Interviewer: What surface does the binder cover?

Designer: A patch of helices, loops and a little strand, mixing hydrophobic and charged side chains. The target is a bacterial protein, or one domain of it, with weak similarity to a toxin.

Interviewer: The target sequence is: MEFNWSDDKNNLLLELRNVCFEDVVTSISNGKLLNIEKNPSKNFDNQYCLVVEISHYVYVVPFIKDKDLFFLKTIFPSRKQTKKYLGG

The starting 90-residue minibinder is: NLLERLIELYYKLEELIAELKEKLKKSEKKVSKEIKDKIHTLLKKLSQMEYVGFEYGESEEDGESTEKDVVKLKAIIKDIEKIYEEVKNQ

Co-folded model of the target and the binder:
Amino acid sequence: MEFNWSDDKNNLLLELRNVCFEDVVTSISNGKLLNIEKNPSKNFDNQYCLVVEISHYVYVVPFIKDKDLFFLKTIFPSRKQTKKYLGG
Amino acid sequence: NLLERLIELYYKLEELIAELKEKLKKSEKKVSKEIKDKIHTLLKKLSQMEYVGFEYGESEEDGESTEKDVVKLKAIIKDIEKIYEEVKNQ
């Protein structure tokens, strides 16, 4: 898998959410990719999302795939996915 | 509908950012910092809108959408409307 992203978006994520795309890549390489899901939202284009555990919390990472390239769009901390995979 | 209003504002902000980027290309170096700061501020607001929309969507799926979630959505809509008008009128 090859990953890319907007550096400006990555900087915003680090500033606003204390998480970056490198954290996603590192967690995937450490076997923390929990699932790949199709985004059910009618308000955005059909997108797929990586579901990734980072430091005991679960994040949803929308992406666009072009051949072997995964362009990562953003990183959402997910209370729902954390409860599903880590809670209980 | 509050979620529809948020989405409408999101696209209006994207349009404003695109306008500012075109203005930046034509601007003198003295003015370009002010325009860059406006763009950065708006990009941060877009990111916040995306997250609030995501959280609201997850809350609805869990059947946990509450008055607190509505207040948060109303607050960010009001904040964005104010910032949009301030930047657009400059």
């Amino acid at each position: 898998m090859e990953f890319n992203w907007s550096d400006d978006k990555n900087n915003l994520l680090l500033e606003l959410r204390n998480v970056c795309f490198e954290d996603v890549v590192t967690s995937i390489s450490n076997g923390k990719l929990l699932n790949i899901e199709k985004n059910p939202s009618k308000n955005f284009d059909n997108q797929y999302c990586l579901v990734v555990e980072i430091s005991h919390y679960v994040y949803v990472v929308p992406f666009i795939k072009d051949k072997d390239l995964f362009f990562l769009k953003t990183i959402f901390p997910s209370r729902k996915q954390t409860k599903k995979y880590l809670g209980g | 509908n509050l979620l529809e209003r948020l989405i409408e504002l999101y696209y209006k902000l994207e349009e404003l950012i695109a306008e500012l980027k075109e203005k930046l290309k034509k601007s003198e170096k003295k003015v370009s910092k002010e325009i860059k700061d406006k763009i950065h501020t708006l990009l941060k607001k877009l990111s916040q809108m995306e997250y609030v929309g995501f959280e609201y969507g997850e809350s609805e799926e869990d059947g946990e959408s509450t008055e607190k979630d509505v207040v948060k959505l109303k607050a960010i809509i009001k904040d964005i409307e104010k910032i949009y008008e301030e930047v657009k009128n400059q």

How do they meet?

Designer: Mainly through the binder's helix 2. All structures and outcomes here are computed predictions about the interface, not measurements. Residues are the binder's unless I assign them to the target.

Interviewer: Any binding penalty from S47->Q, E50->K and E58->Q, all in helix 2?

Designer: Yes, a large predicted penalty. In the baseline, our best design so far, S47 hydrogen-bonds to target R17, E50 forms a salt bridge with target K9, and E58 hydrogen-bonds to target S78. The variant cannot be placed reliably. K50 may repel target K9, but no edit is isolated.

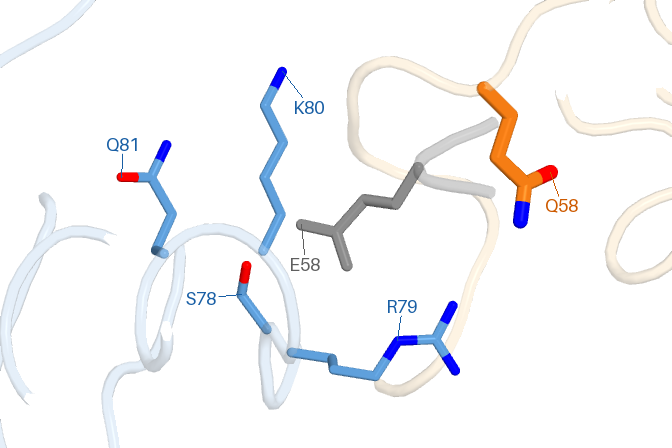
E58->Q laid onto the baseline pose near target S78, R79 and K80, with the old side chain gray, the new one orange and target residues blue. Throughout, dashed lines are the polar contacts of just the one model drawn; a bond that most other predictions lack is treated as absent in the text.

Interviewer: What do F54->L and S59->E, in the same helix, do to the strength of the complex?

Designer: They weaken it greatly in the prediction, leaving no dependable pose. F54 normally rests against target V60, F76 and S78, while S59 hydrogen-bonds to target R79. Leucine may cover that patch less well than a ring, though either edit could be responsible.

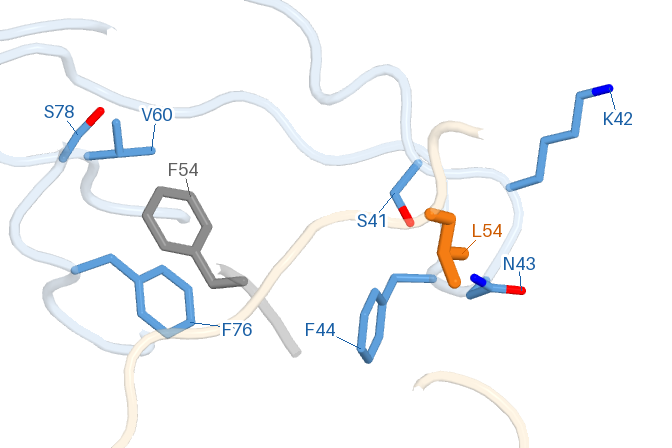
F54->L laid onto the baseline pose near target V60, F76 and S78.

Interviewer: In what direction, if any, would F54->Y and S59->A move binding?

Designer: Downward, as modelled. Y54 keeps target V60 and F76 but trades target S78 for P40, and A59 loses the bond to target R79. The added hydroxyl may fit this largely hydrophobic spot poorly.

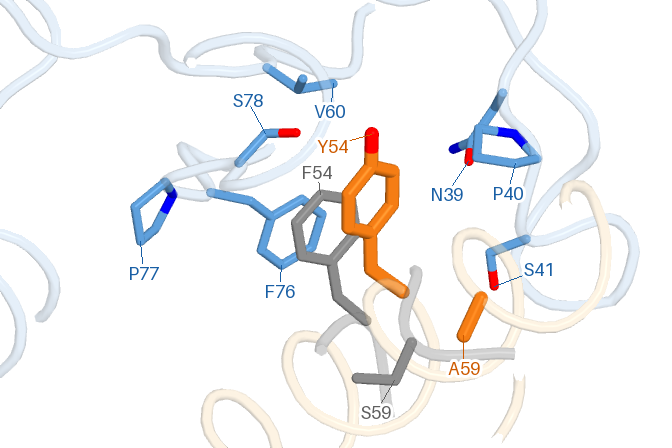
F54->Y and S59->A with target P40, V60, F76 and S78.

Interviewer: Any penalty from S59->A with E61->K, further along helix 2?

Designer: None predicted, and no bonus either, so the baseline stays. The hydrogen bond to target R79 and the salt bridge to target K80 both go. Both seem dispensable, which points toward tyrosine as the previous variant's problem.

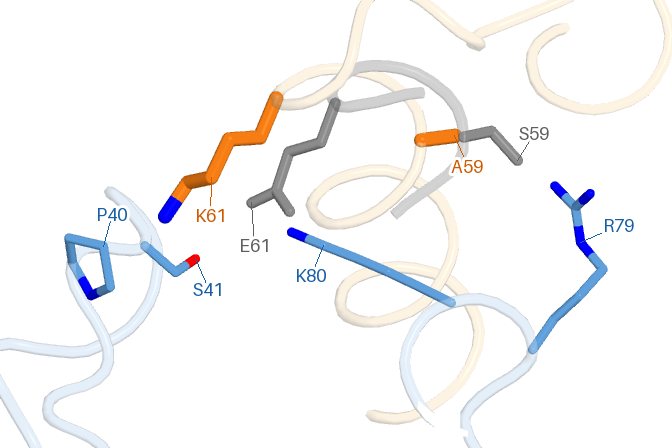
E61->K and S59->A with target P40, R79 and K80.

Interviewer: What do E58->Q and D62->W do to the complex?

Designer: They sharply weaken predicted binding. In the baseline, E58 lies against target S78 and K80, while D62, late in helix 2, grazes target K80. Removing two acids beside that lysine could hurt, as could tryptophan's bulk, but there is no reliable pose to inspect.

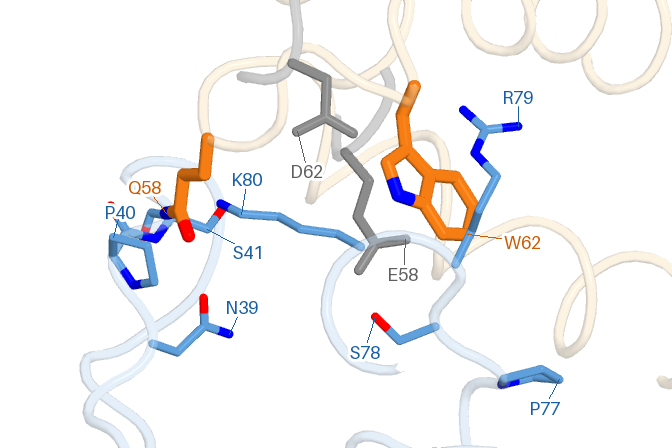
E58->Q and D62->W laid onto the baseline pose near target S78, R79 and K80.

Interviewer: Which way, if any, would S47->D, E50->Q and V70->T move binding?

Designer: Predicted binding stays about level, and the edits are not kept. D47 forms salt bridges with target K9 and R17, while Q50 hydrogen-bonds to target K9 and still touches target F76. The new acid may compensate for the lost one. Position 70, in helix 3, stays off the interface.

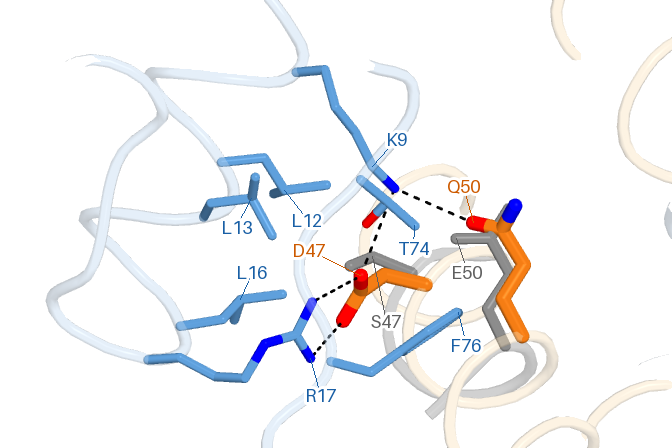
S47->D and E50->Q with target K9, R17 and F76.

Interviewer: Any penalty from S47->F, E50->L and E58->D?

Designer: Yes, a heavy computed one, with the binder's placement uncertain. Phenylalanine and leucine cannot replace the side-chain bonds to target R17 and K9, and the shorter aspartate may not reach target S78. Their separate costs are unknown.

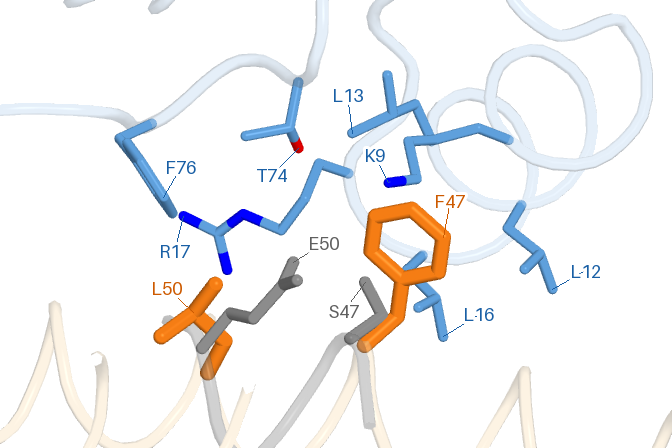
S47->F and E50->L with target K9, R17 and F76.

Interviewer: What do I7->V in helix 1, and H40->D and Y51->S in helix 2, do to binding strength?

Designer: They weaken it in the model. Y51 lies against target R17, F76 and P77, whereas serine offers only a hydrogen bond to that arginine. D40 puts negative charge beside target E15. Either could cost, while V7 keeps target N43 and adds target F44.

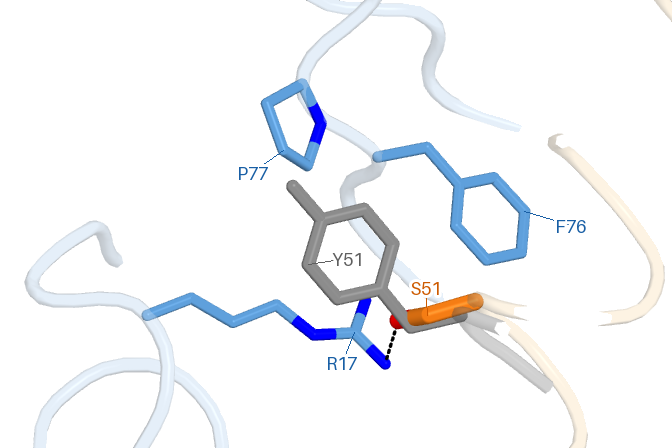
Y51->S with target R17, F76 and P77.

Interviewer: In what direction, if any, would K44->D and F54->L move binding?

Designer: Downward, with a different predicted pose. K44, in helix 2, pairs with target E15 and touches target L12 and L16; aspartate holds none of these. L54 now meets target L13, L16 and R17. Charge reversal and loss of the ring may both unsettle the original arrangement.

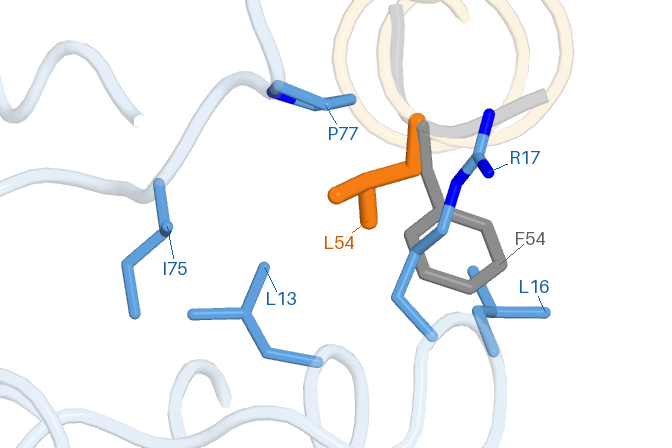
F54->L with target L13, L16 and R17, the old binder laid onto the new pose.

Interviewer: Any penalty from Y56->M and D62->E, both in helix 2?

Designer: None; it's a predicted bonus, and both join the baseline. E62 settles against target K80, which aspartate only brushed, and loop residue E64 gains a salt bridge with target R79. Extra reach may help, although M56, despite making no steady target contact, could contribute indirectly.

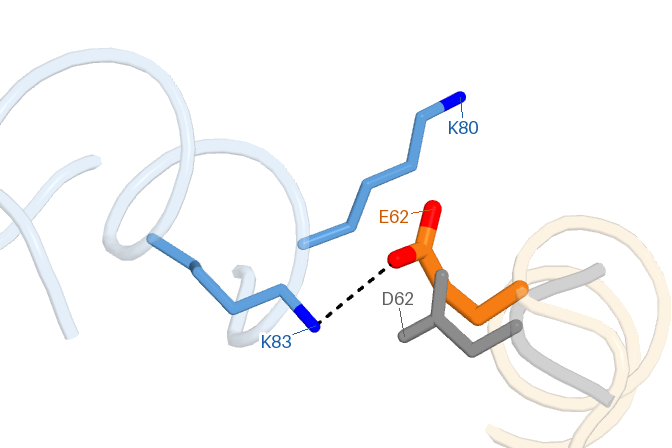
D62->E with target K80 and K83.

Interviewer: What do L6->D and E50->K do to the complex?

Designer: They weaken it severely in the prediction, and no trustworthy pose emerges. K50 replaces the acidic partner of target K9 with a like charge. L6 has no steady target contact, but aspartate there could destabilize helix 1, so the cause remains ambiguous.

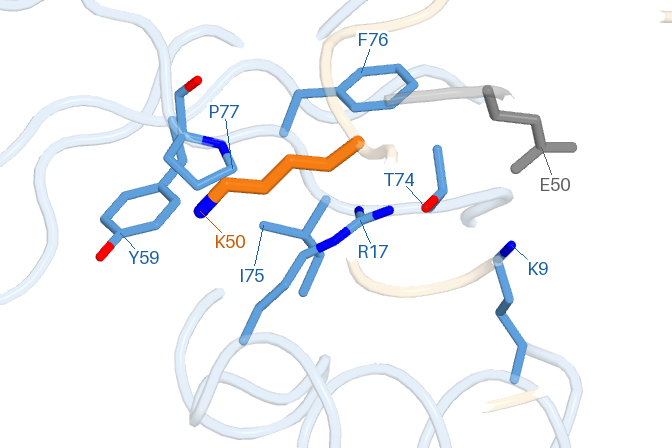
E50->K laid onto the baseline pose near target K9, R17 and F76.

Interviewer: Where, if anywhere, would K38->R, L43->E and F54->W, all in helix 2, move binding?

Designer: Far downward, as modelled, and the pose changes. Position 43 loses target L12, while W54 leaves target V60 and S78 for a site including target R17, V19 and Y59. Position 38 stays out of contact. Tryptophan may be too large for the original site, and glutamate is a poor partner for leucine.

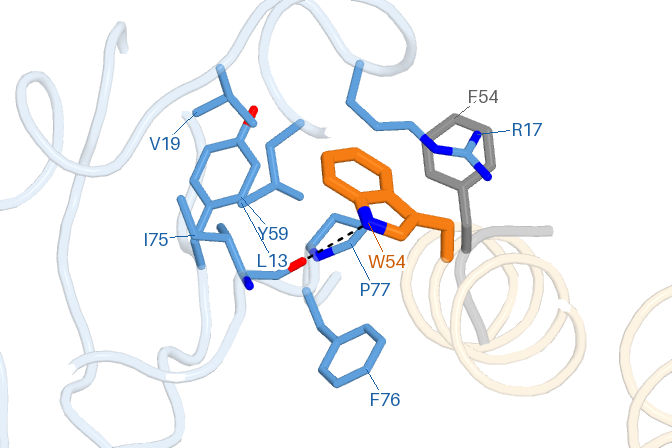
F54->W with target R17, V19, Y59 and F76, the old binder laid onto the new pose.

Interviewer: Any penalty from K30->P in a loop and D69->H in helix 3?

Designer: None; predicted binding improves, and both are kept. Neither position engages the target, before or after. Elsewhere, I7 and Y11 gain target F44 and E50 pairs with target R17, while S59 and E62 lose their contacts. Proline might stiffen the loop, but the contacts offer no direct explanation.

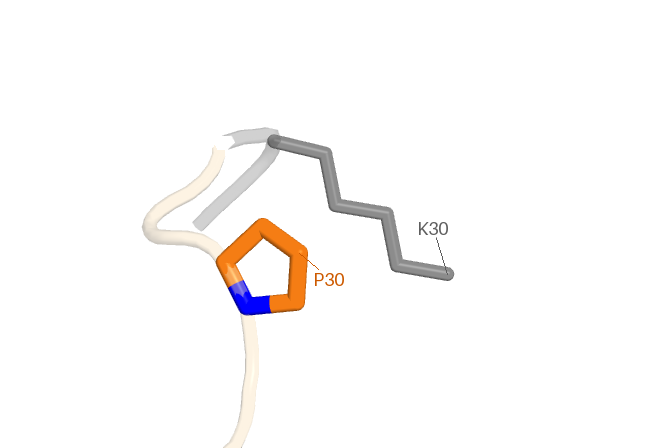
K30->P, with no target residue close enough to draw.

Interviewer: What do E4->K and K21->V in helix 1, plus E58->L, do to binding strength?

Designer: They greatly reduce it in the model. L58 touches target P40 and K80 but loses glutamate's hydrogen bonds to target S78 and the backbone of target R79 and K80. K4 still meets target N43, and V21 loses a faint contact with target D8. The missing hydrogen bonds plausibly matter most; new salt bridges from E62 and E64 to target K80 do not rescue the variant.

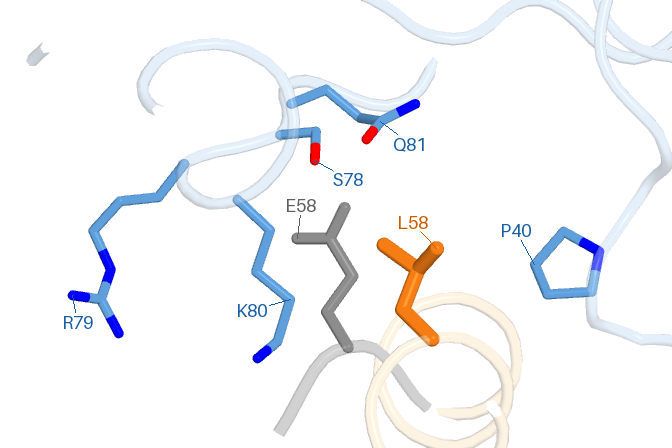
E58->L with target P40, S78, R79 and K80.

Interviewer: In what direction, if any, would Y51->Q and E64->D move binding?

Designer: Downward, with another predicted change of pose. Like serine earlier, Q51 hydrogen-bonds to target R17 but gives up target F76 and P77. D64 loses the salt bridge to target R79. Both the ring's surface and the acid's length may count.

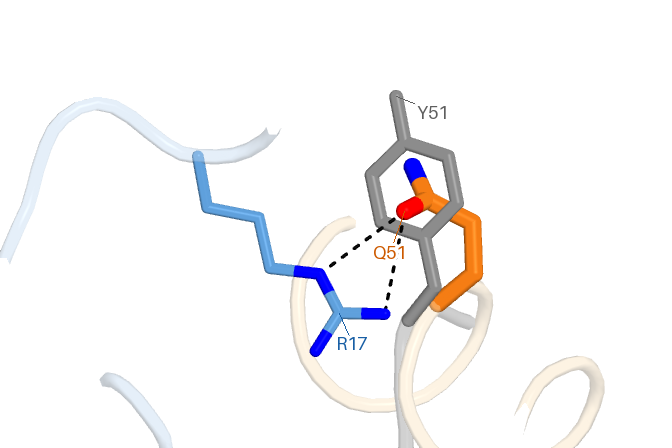
Y51->Q with target R17, the old binder laid onto the new pose.

Interviewer: Any penalty from S47->V and G53->L in helix 2, with S65->D in a loop?

Designer: None; it's a computed bonus, and all three are kept. V47 exchanges serine's hydrogen bonds to target R17 for packing against target K9, L12 and L16. L53 reaches target F44, which glycine did not, and Y51 gains a hydrogen bond to the backbone of target P77. Position 65 remains out of contact. Added hydrophobic packing is a likely reason, though no edit is isolated.

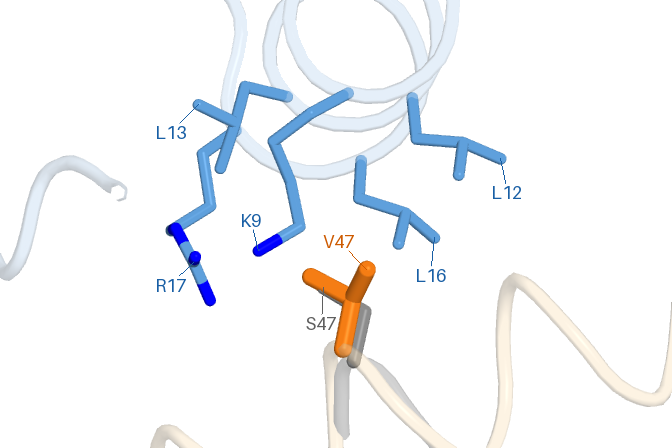
S47->V with target K9, L12, L16 and R17.

Interviewer: Which design is best overall?

Designer: The one carrying K30->P, S47->V, G53->L, Y56->M, D62->E, S65->D and D69->H. Its predicted binding is far better than the start's, with a confidently modelled interface.

Its sequence is: NLLERLIELYYKLEELIAELKEKLKKSEKPVSKEIKDKIHTLLKKLVQMEYVLFEMGESEEEGEDTEKHVVKLKAIIKDIEKIYEEVKNQ

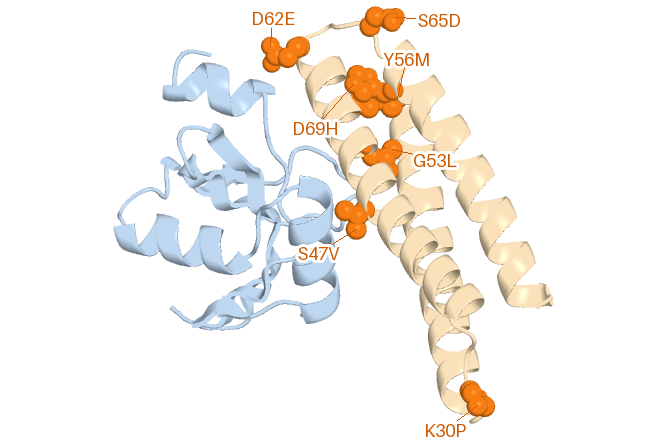
The final complex, with the target pale blue, the binder pale orange and side chains that differ from the start as orange spheres.

Interviewer: What does this target want from a binder?

Designer: The predictions favor a helix with an aromatic center: Y51 against target R17, F76 and P77, and F54 against target V60, F76 and S78. Aliphatic side chains extend it, with L43 and V47 on target L12 and L53 on target F44.

Around that center, they favor complementary charges: K44 for target E15, E50 for target K9, and glutamates at 58, 62 and 64 for target S78 through K80. Every variant replacing E58 fares far worse, whereas S59 and E61 appear more forgiving.

Because the edits come in groups, the cautions are inferences. The predictions argue against reversing the charge at 44 or 50, removing the ring at 51, resizing F54, or giving up the glutamate at 58.